User: The target is an AsnC-type helix-turn-helix domain protein from the TACK group of archaea, and the binder is a nanobody.

Target: MVETLDRKLLAKLLENSRTPIYKMAEELGVTRQTLSKKLKKLEKEYSLKYTVLPDLKKLGLNLKAYVLLSITSSDEARRKVETKIRKMKEIAQAHYIYGRFDMLLEVLVKDRDELSKLIDVLHETEGVQETETYIVREEVKYKPMDPLLKAMKDRKK

Starting nanobody: QVQLVESGGGLVQAGGTLKLSCAASGSTSNINAMAWYRQAPGKQRELVASIRSSGSTKYADSVKGRFTISKDNAENTLYLRMNSLKPEDTAVYYCKARDMTPYRARNYWGQGTQVTVSS

Predicted starting complex, target first:
């Protein structure tokens, strides 16, 4: 169970992790020393990781695609596919799913040529049978922490 | 749909030569790569050689300099010329084709042809 101060501090960090300590302390009604100690404890307890989320199109990753993948039903083939996927930097996420296909991959590449080469590599991997590729036409929303932010603030508004 | 039929396998003495053929039929206009794989008893299927529509080829280390992959695009037929055959080349040889459209790709396999190299 997350304590009230923990929830409020997490919400502040989710909105802007670069907010100065003095400002967050003022807004939360605690001293800077108290907040600094709490933040350090929170970072450990919930394994917080700080990074940046740039606009990928501005940095040349202009094509996002989702690739559905079917695999032969042997444990060995599954392990080989998993090992290969973990090494492929073009794949941002990979999940086993229920349904007609076995896995869903999120792929970020420069263009269609890179996508084609990535599909080639997948099909050269033992166990891969079929792929189906869905190129993202338009990104409507990408706010992966919105559900957590909502949960951390639900008692306030 | 793609159908692959291998031929040219058989029994040959060590040091001998064989030429395998794989005829592709059906909806072949979207094949962008073809390959030969082999599987010896008790072993995993392994890549022997591949060729892309660009003409680019790749060979397993164990067959470099002895095997040559080629494709006749007019006849949609894949070949593997195997020289200096060794007993360890004994396996079922499979033809593979990759059918690729902009949004879907699928691997097709032939039934295989047996190659046996006696000492």
């Amino acid at each position: 169970m997350v304590e009230t101060l923990d929830r409020k501090l997490l919400a502040k960090l989710l909105e802007n992790s670069r907010t100065p300590i003095y400002k967050m302390a003022e807004e939360l009604g605690v001293t800077r020393q108290t907040l600094s100690k709490k933040l350090k404890k929170l970072e450990k307890e919930y394994s917080l990781k700080y990074t940046v989320l740039p606009d990928l199109k501005k940095l040349g990753l202009n094509l996002k695609a989702y690739v559905l993948l079917s695999i032969t039903s042997s444990d060995e083939a599954r392990r080989k596919v998993e090992t290969k996927i973990r090494k492929m930097k073009e794949i941002a996420q990979a999940h086993y799913i229920y349904g007609r296909f076995d896995m869903l991959l999120e792929v970020l590449v420069k263009d269609r040529d890179e996508l084609s080469k990535l599909i080639d590599v997948l099909h050269e991997t033992e166990g891969v049978q079929e792929t189906e590729t869905y190129i993202v036409r338009e990104e409507v929303k990408y706010k992966p922490m919105d559900p957590l932010l909502k949960a951390m603030k639900d008692r306030k508004k | 749909q793609v159908q692959l039929v291998e031929s040219g396998g058989g029994l040959v003495q060590a040091g001998g030569t064989l030429k395998l053929s794989c005829a592709a039929s059906g909806s072949t206009s979207n094949i962008n790569a073809m390959a030969w794989y082999r599987q010896a008893p008790g072993k995993q299927r392994e890549l022997v050689a591949s060729i892309r529509s660009s003409g680019s080829t790749k060979y397993a280390d164990s067959v470099k300099g002895r095997f040559t992959i080629s494709k006749d695009n007019a006849e949609n037929t894949l070949y593997l010329r195997m020289n200096s055959l060794k007993p360890e080349d004994t396996a079922v040889y499979y033809c593979k084709a990759r059918d690729m459209t902009p949004y879907r790709a699928r691997n097709y396999w032939g039934q295989g042809t047996q190659v046996t190299v006696s000492s």

Where is the site?

Reply: It spans a target helix carrying Arg112, Ser116, Ile119, Asp120, His123 and Glu124, and a strand from Gln129 to Ile135. The nanobody's CDR3 meets both. Numbering is sequential along each chain, not by an antibody scheme. All structures and outcomes here are computed predictions, unverified by experiment.

User: What does p.Met100Lys do in CDR3? The methionine rests against target Ser116 and Ile119.

Reply: This candidate ranks far better and becomes the parent, the design that further substitutions build on. Lys100 still lies against Ile119, hydrogen-bonds to Ser116 and forms a salt bridge with Asp120. Its long chain probably preserves packing while its charged tip suits the acidic helix.

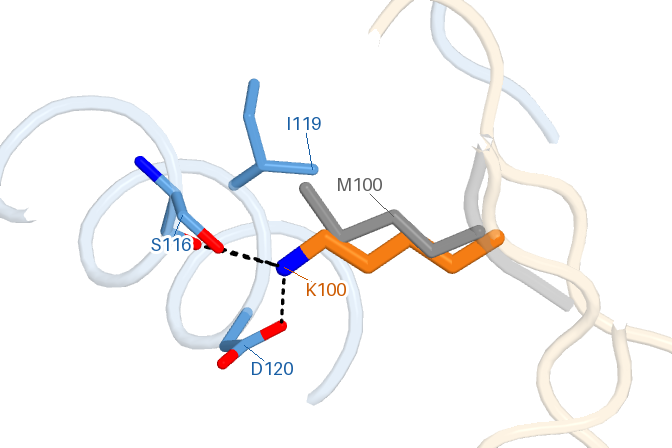
Close-up of p.Met100Lys with target Ser116, Ile119 and Asp120, showing the old side chain gray, the new orange and target residues blue. Only one of the repeated predictions is pictured each time, with dashes for its possible hydrogen bonds; the text goes by what most predictions agree on, which may be fewer bonds.

User: What about p.Tyr103Met with p.Asn107Ile? Tyr103 hydrogen-bonds to target Arg112, touches Ile135 and pairs backbones with Thr133. Asn107 hydrogen-bonds to target His123, Val128 and Gln129.

Reply: Together they rank far worse, with no reliable placement on the target. Isoleucine cannot make asparagine's side-chain hydrogen bonds and methionine lacks the ring, so either could be responsible.

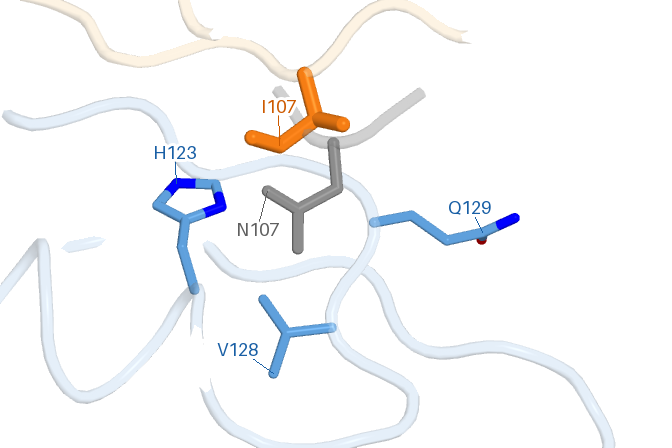
p.Asn107Ile beside target His123, Val128 and Gln129.

User: Binder Arg98 lies against target Asp120 and His123, with salt bridges to Asp120 and Glu124. How does p.Arg98Ser fare?

Reply: It is predicted to weaken binding greatly, and the complex becomes uncertain. Serine probably reaches too little of the helix, with nothing added to compensate.

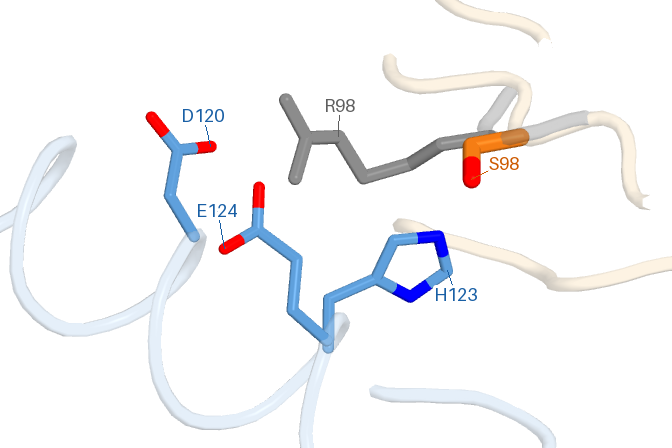
p.Arg98Ser with target Asp120, His123 and Glu124.

User: And p.Lys96Arg with p.Tyr103Gln? Lys96 hydrogen-bonds to the backbone of target His123, while Tyr103 meets Arg112, Thr133 and Ile135.

Reply: Expect a much weaker binder. No dependable arrangement emerges. Arginine keeps the charge but has a broader tip, and glutamine gives up the aromatic surface; their effects cannot be separated.

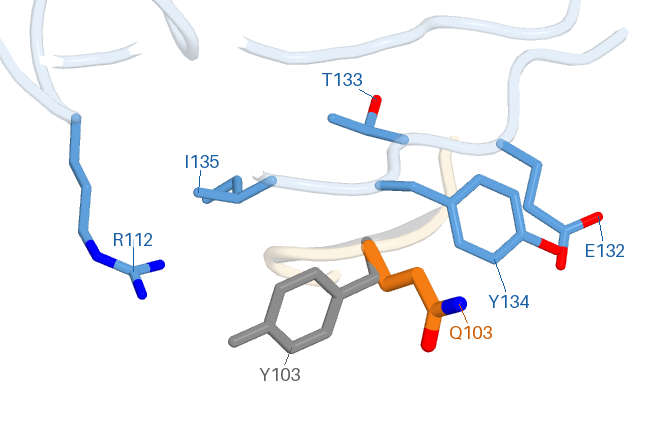
p.Tyr103Gln near target Arg112, Thr133 and Ile135.

User: What if p.Lys100Leu replaces the lysine contacting target Ser116, Ile119 and Asp120?

Reply: The candidate ranks far worse and has no clear docking position. Leucine offers no charge or side-chain hydrogen bonds. The uncharged starting methionine did dock, so leucine's shorter, branched shape may also matter.

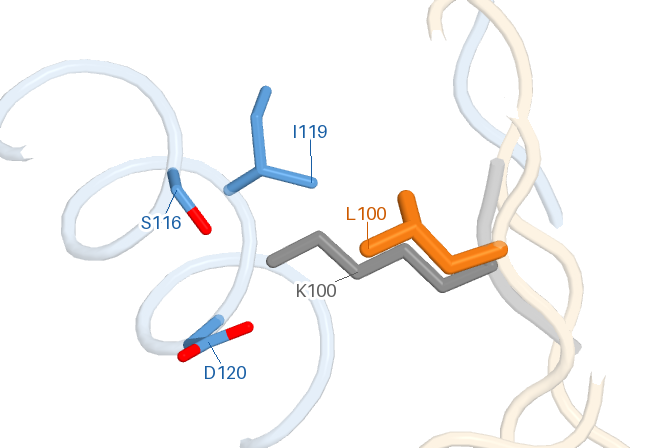
p.Lys100Leu facing target Ser116, Ile119 and Asp120.

User: Consider p.Lys100Asp, p.Tyr103Ser and p.Ala105Asp. Lys100 bridges to target Asp120, Tyr103 meets Arg112 and the strand, and Ala105 touches His123 and pairs backbones with Thr131.

Reply: The combination is predicted to weaken binding sharply, leaving the interface unresolved. Added acids near an acidic helix plausibly cause repulsion, though the missing ring may contribute too.

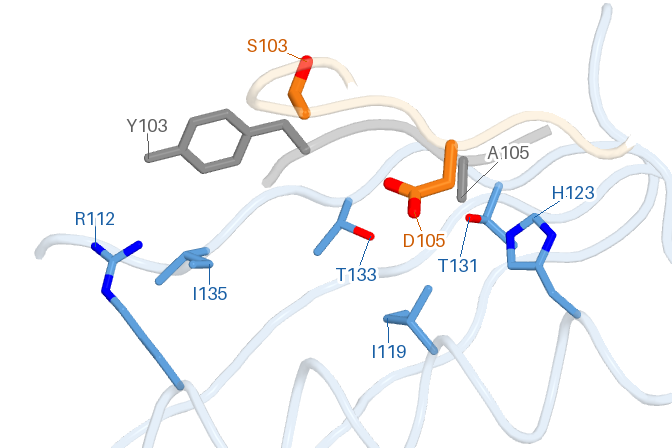
p.Ala105Asp and p.Tyr103Ser with target Arg112, His123, Thr131, Thr133 and Ile135.

User: How does p.Arg98Ala compare, replacing the arginine that contacts target Asp120, His123 and Glu124?

Reply: It ranks far worse than the parent, without a trustworthy complex. As with serine, a very small side chain probably leaves this patch uncovered.

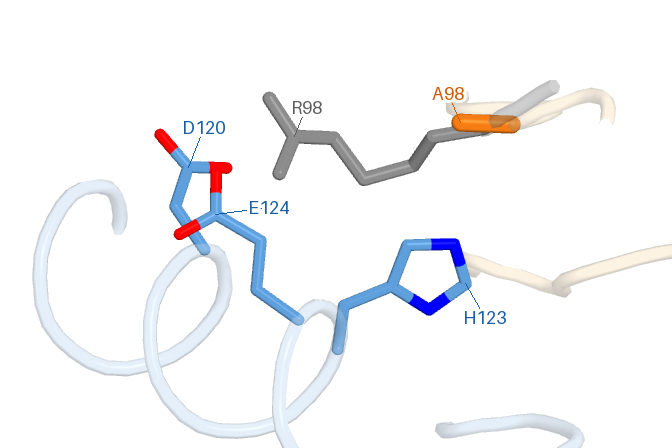
p.Arg98Ala with target Asp120, His123 and Glu124.

User: What of p.Ala105Pro? The alanine sits against target His123 and pairs its backbone with Thr131.

Reply: A much weaker binder is expected, with no settled position. Proline lacks an amide hydrogen and restricts the backbone, which likely disrupts pairing with the target strand.

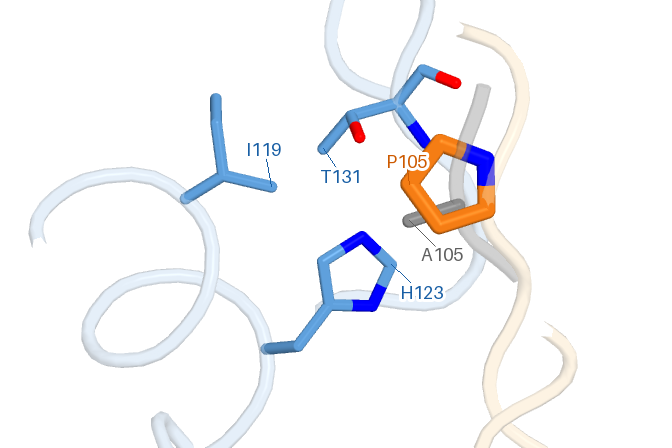
p.Ala105Pro near target Ile119, His123 and Thr131.

User: How about p.Arg52Tyr with p.Pro102Glu? In CDR2, Arg52 forms salt bridges with target Asp120 and Glu124; in CDR3, Pro102 has no consistent contact.

Reply: This candidate ranks better and becomes the parent. Tyr52 hydrogen-bonds to target Glu124, and Glu102 forms a salt bridge with target Arg112. Matching the helix's positive end may offset the lost bridges, but neither substitution is isolated.

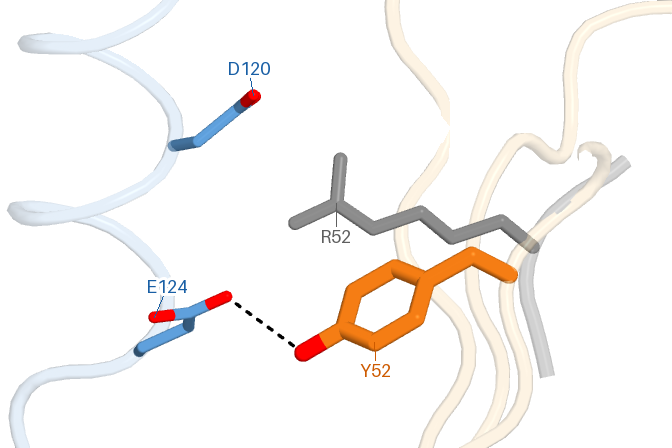
p.Arg52Tyr beside target Asp120 and Glu124.

User: Tyr52 now hydrogen-bonds to target Glu124. What does p.Tyr52Leu do?

Reply: The ranking is about the same, and the parent stays. Leu52 makes no lasting contact, suggesting that the hydrogen bond contributes little here.

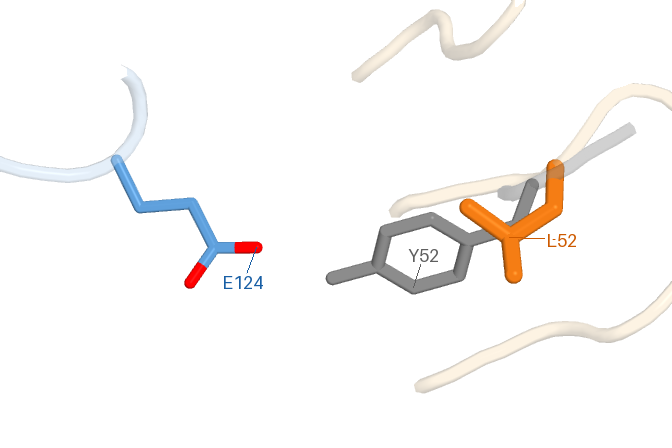
p.Tyr52Leu near target Glu124.

User: And p.Asn32Gly with p.Tyr103Ser? Asn32, in CDR1, grazes target Asp120; Tyr103 contacts Arg112, Thr133 and Ile135.

Reply: These are predicted to weaken binding substantially. Gly32 loses contact, and Ser103 keeps only the backbone pairing with Thr133. Binder Arg106 gains a bridge to target Glu130, but Arg98 loses its bridge to Glu124, and Lys100 loses Ile119 and the Ser116 backbone. The ring may help seat CDR3, although glycine could also loosen the fit.

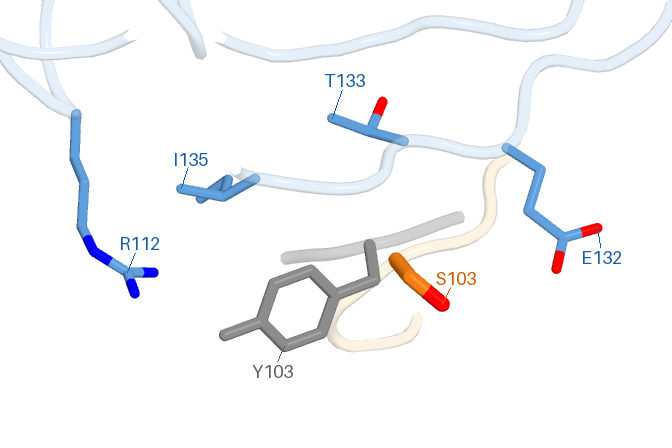
p.Tyr103Ser with target Arg112, Thr133 and Ile135.

User: Take p.Arg98Met, p.Arg104Ser and p.Ala105Lys. Arg98 bridges to target Asp120 and Glu124, Arg104 bridges to Glu132, and Ala105 meets His123 and Thr131.

Reply: The result ranks far worse, and where it would sit is unclear. Lost salt bridges or crowding by lysine in alanine's small space could each explain it.

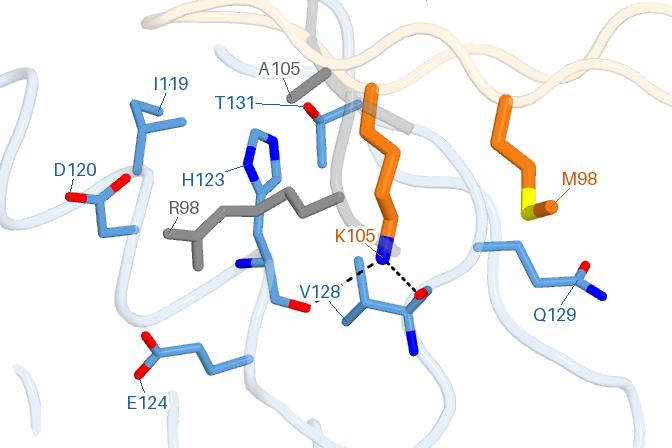
p.Ala105Lys and p.Arg98Met among target Asp120, His123, Glu124 and Thr131.

User: What happens with p.Arg104Phe, p.Arg106Tyr and p.Asn107Phe? The arginines contact target Glu132 and Glu130, respectively, and Asn107 bonds to His123, Val128 and Gln129.

Reply: This is expected to be a far weaker binder, and no convincing complex forms. Bulky rings probably suit this polar, acidic stretch poorly, though none can be singled out.

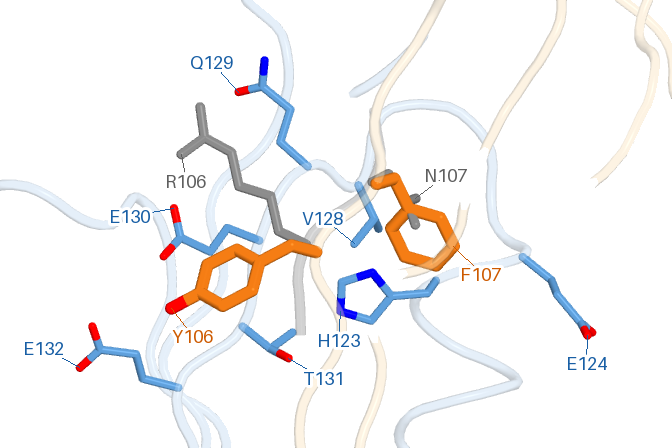
p.Asn107Phe and p.Arg106Tyr, laid onto the parent's pose, near target His123, Val128, Gln129 and Glu130.

User: What about p.Tyr103Trp alone, where tyrosine meets target Arg112, Thr133 and Ile135?

Reply: It ranks worse. Trp103 retains the Thr133 pairing and Ile135 contact but loses the hydrogen bond to Arg112. That loss need not be the cause, since the larger ring may simply fit less well.

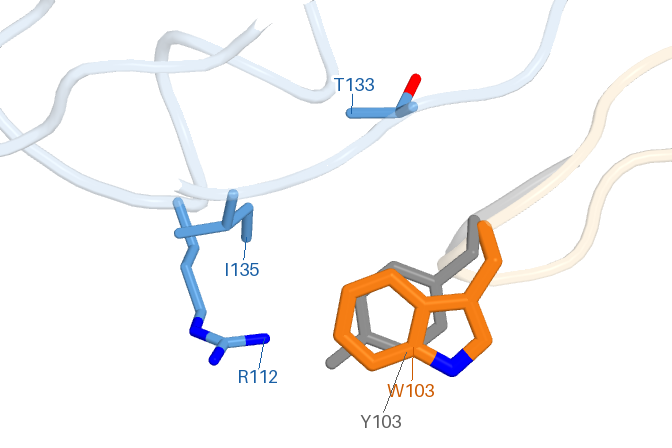
p.Tyr103Trp with target Arg112, Thr133 and Ile135.

User: Lys96 hydrogen-bonds to the backbone of target His123. What follows from p.Lys96Glu?

Reply: Binding is predicted to weaken greatly. Glu96 only brushes His123, and binder Arg98 loses its hydrogen bond to the backbone of target Asp120. Glutamate cannot donate to a backbone carbonyl, and nearby target Glu124 probably repels it.

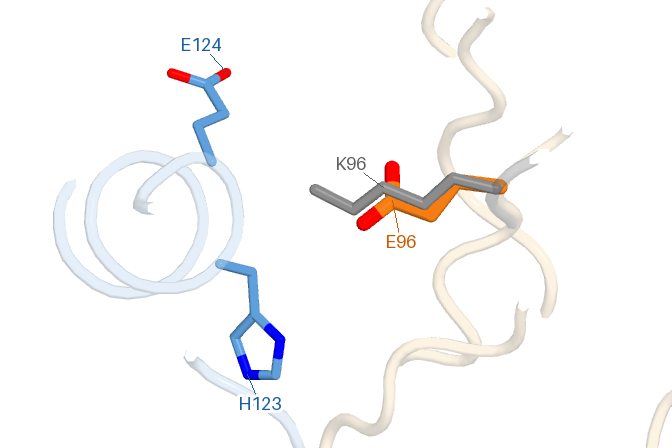
p.Lys96Glu beside target His123 and Glu124.

User: And p.Lys96Met, p.Tyr103Thr and p.Arg104Ile? Lys96 bonds to target His123, Tyr103 meets Arg112, Thr133 and Ile135, and Arg104 bridges to Glu132.

Reply: They rank far worse. Met96 and Thr103 make only glancing contacts, and Ile104 makes none consistently. Binder Arg98 loosens from target Asp120, and framework Gln44 loses its hydrogen bond to target Glu76. The cost is plausibly shared among these losses.

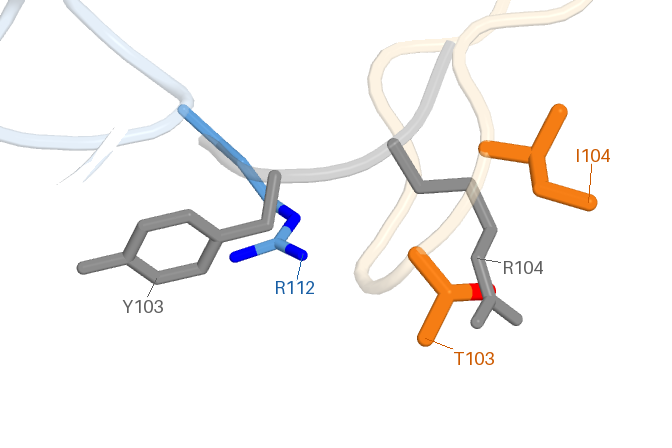
p.Tyr103Thr and p.Arg104Ile, with the parent laid onto the new pose and target Arg112 drawn.

User: How do p.Ala33Tyr, p.Arg98Thr and p.Tyr103Phe fare? Ala33, in CDR1, has no regular contact. Arg98 meets target Asp120, His123 and Glu124, and Tyr103 meets Arg112, Thr133 and Ile135.

Reply: This candidate is expected to be a stronger binder and becomes the parent. Tyr33 rests against target Glu124, Thr98 touches His123, and Phe103 keeps Thr133 and Ile135 without bonding to Arg112. Binder Asn32 now hydrogen-bonds to target Asp120, and Tyr52 lies against Asp120 and Glu124. These neighbors may cover the patch arginine vacates, unlike with serine or alanine alone, but no single substitution can take the credit.

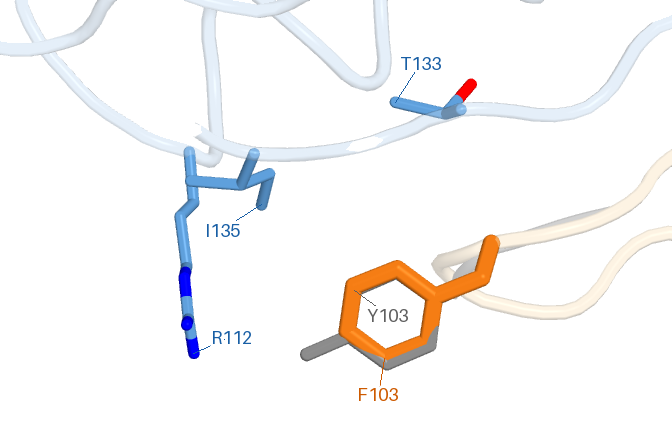
p.Tyr103Phe with target Arg112, Thr133 and Ile135.

User: Which design is best overall?

Reply: That one, which ranks far better than the start and has a confidently predicted interface. It carries p.Ala33Tyr, p.Arg52Tyr, p.Arg98Thr, p.Met100Lys, p.Pro102Glu and p.Tyr103Phe.

Final nanobody: QVQLVESGGGLVQAGGTLKLSCAASGSTSNINYMAWYRQAPGKQRELVASIYSSGSTKYADSVKGRFTISKDNAENTLYLRMNSLKPEDTAVYYCKATDKTEFRARNYWGQGTQVTVSS

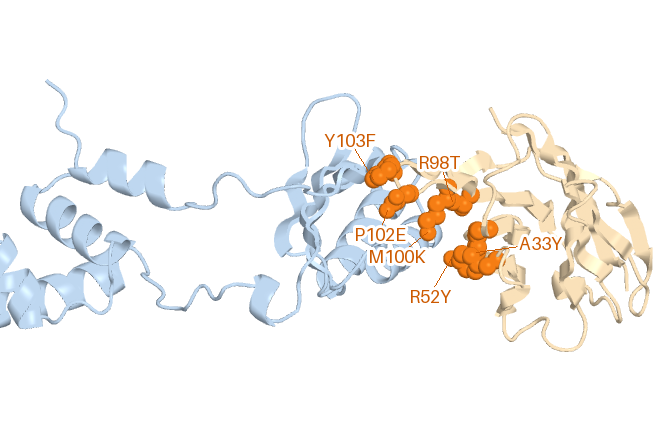
The whole final complex, with the target pale blue, the binder pale orange and side chains differing from the start as orange spheres.

User: What does this target want from a binder?

Reply: The predictions favor a CDR3 that pairs its backbone with the target strand at binder positions 103, 105 and 107 while gripping the helix. Single substitutions support lysine at 100 for target Ser116, Ile119 and Asp120, lysine at 96 for the His123 backbone, and alanine over proline at 105. Position 103 seems to want a tyrosine- or phenylalanine-sized ring against target Ile135.

Evidence from combinations, which is less certain, favors binder Glu102 opposite target Arg112, Arg104 and Arg106 opposite Glu132 and Glu130, and Asn107 beside His123. The target's Asp120, His123 and Glu124 patch needs covering, either by Arg98 or by Thr98 with Tyr33 and Tyr52.

The predictions disfavor an acid at 96, leucine at 100, tryptophan at 103, proline in the paired backbone, and shrinking position 98 without compensation.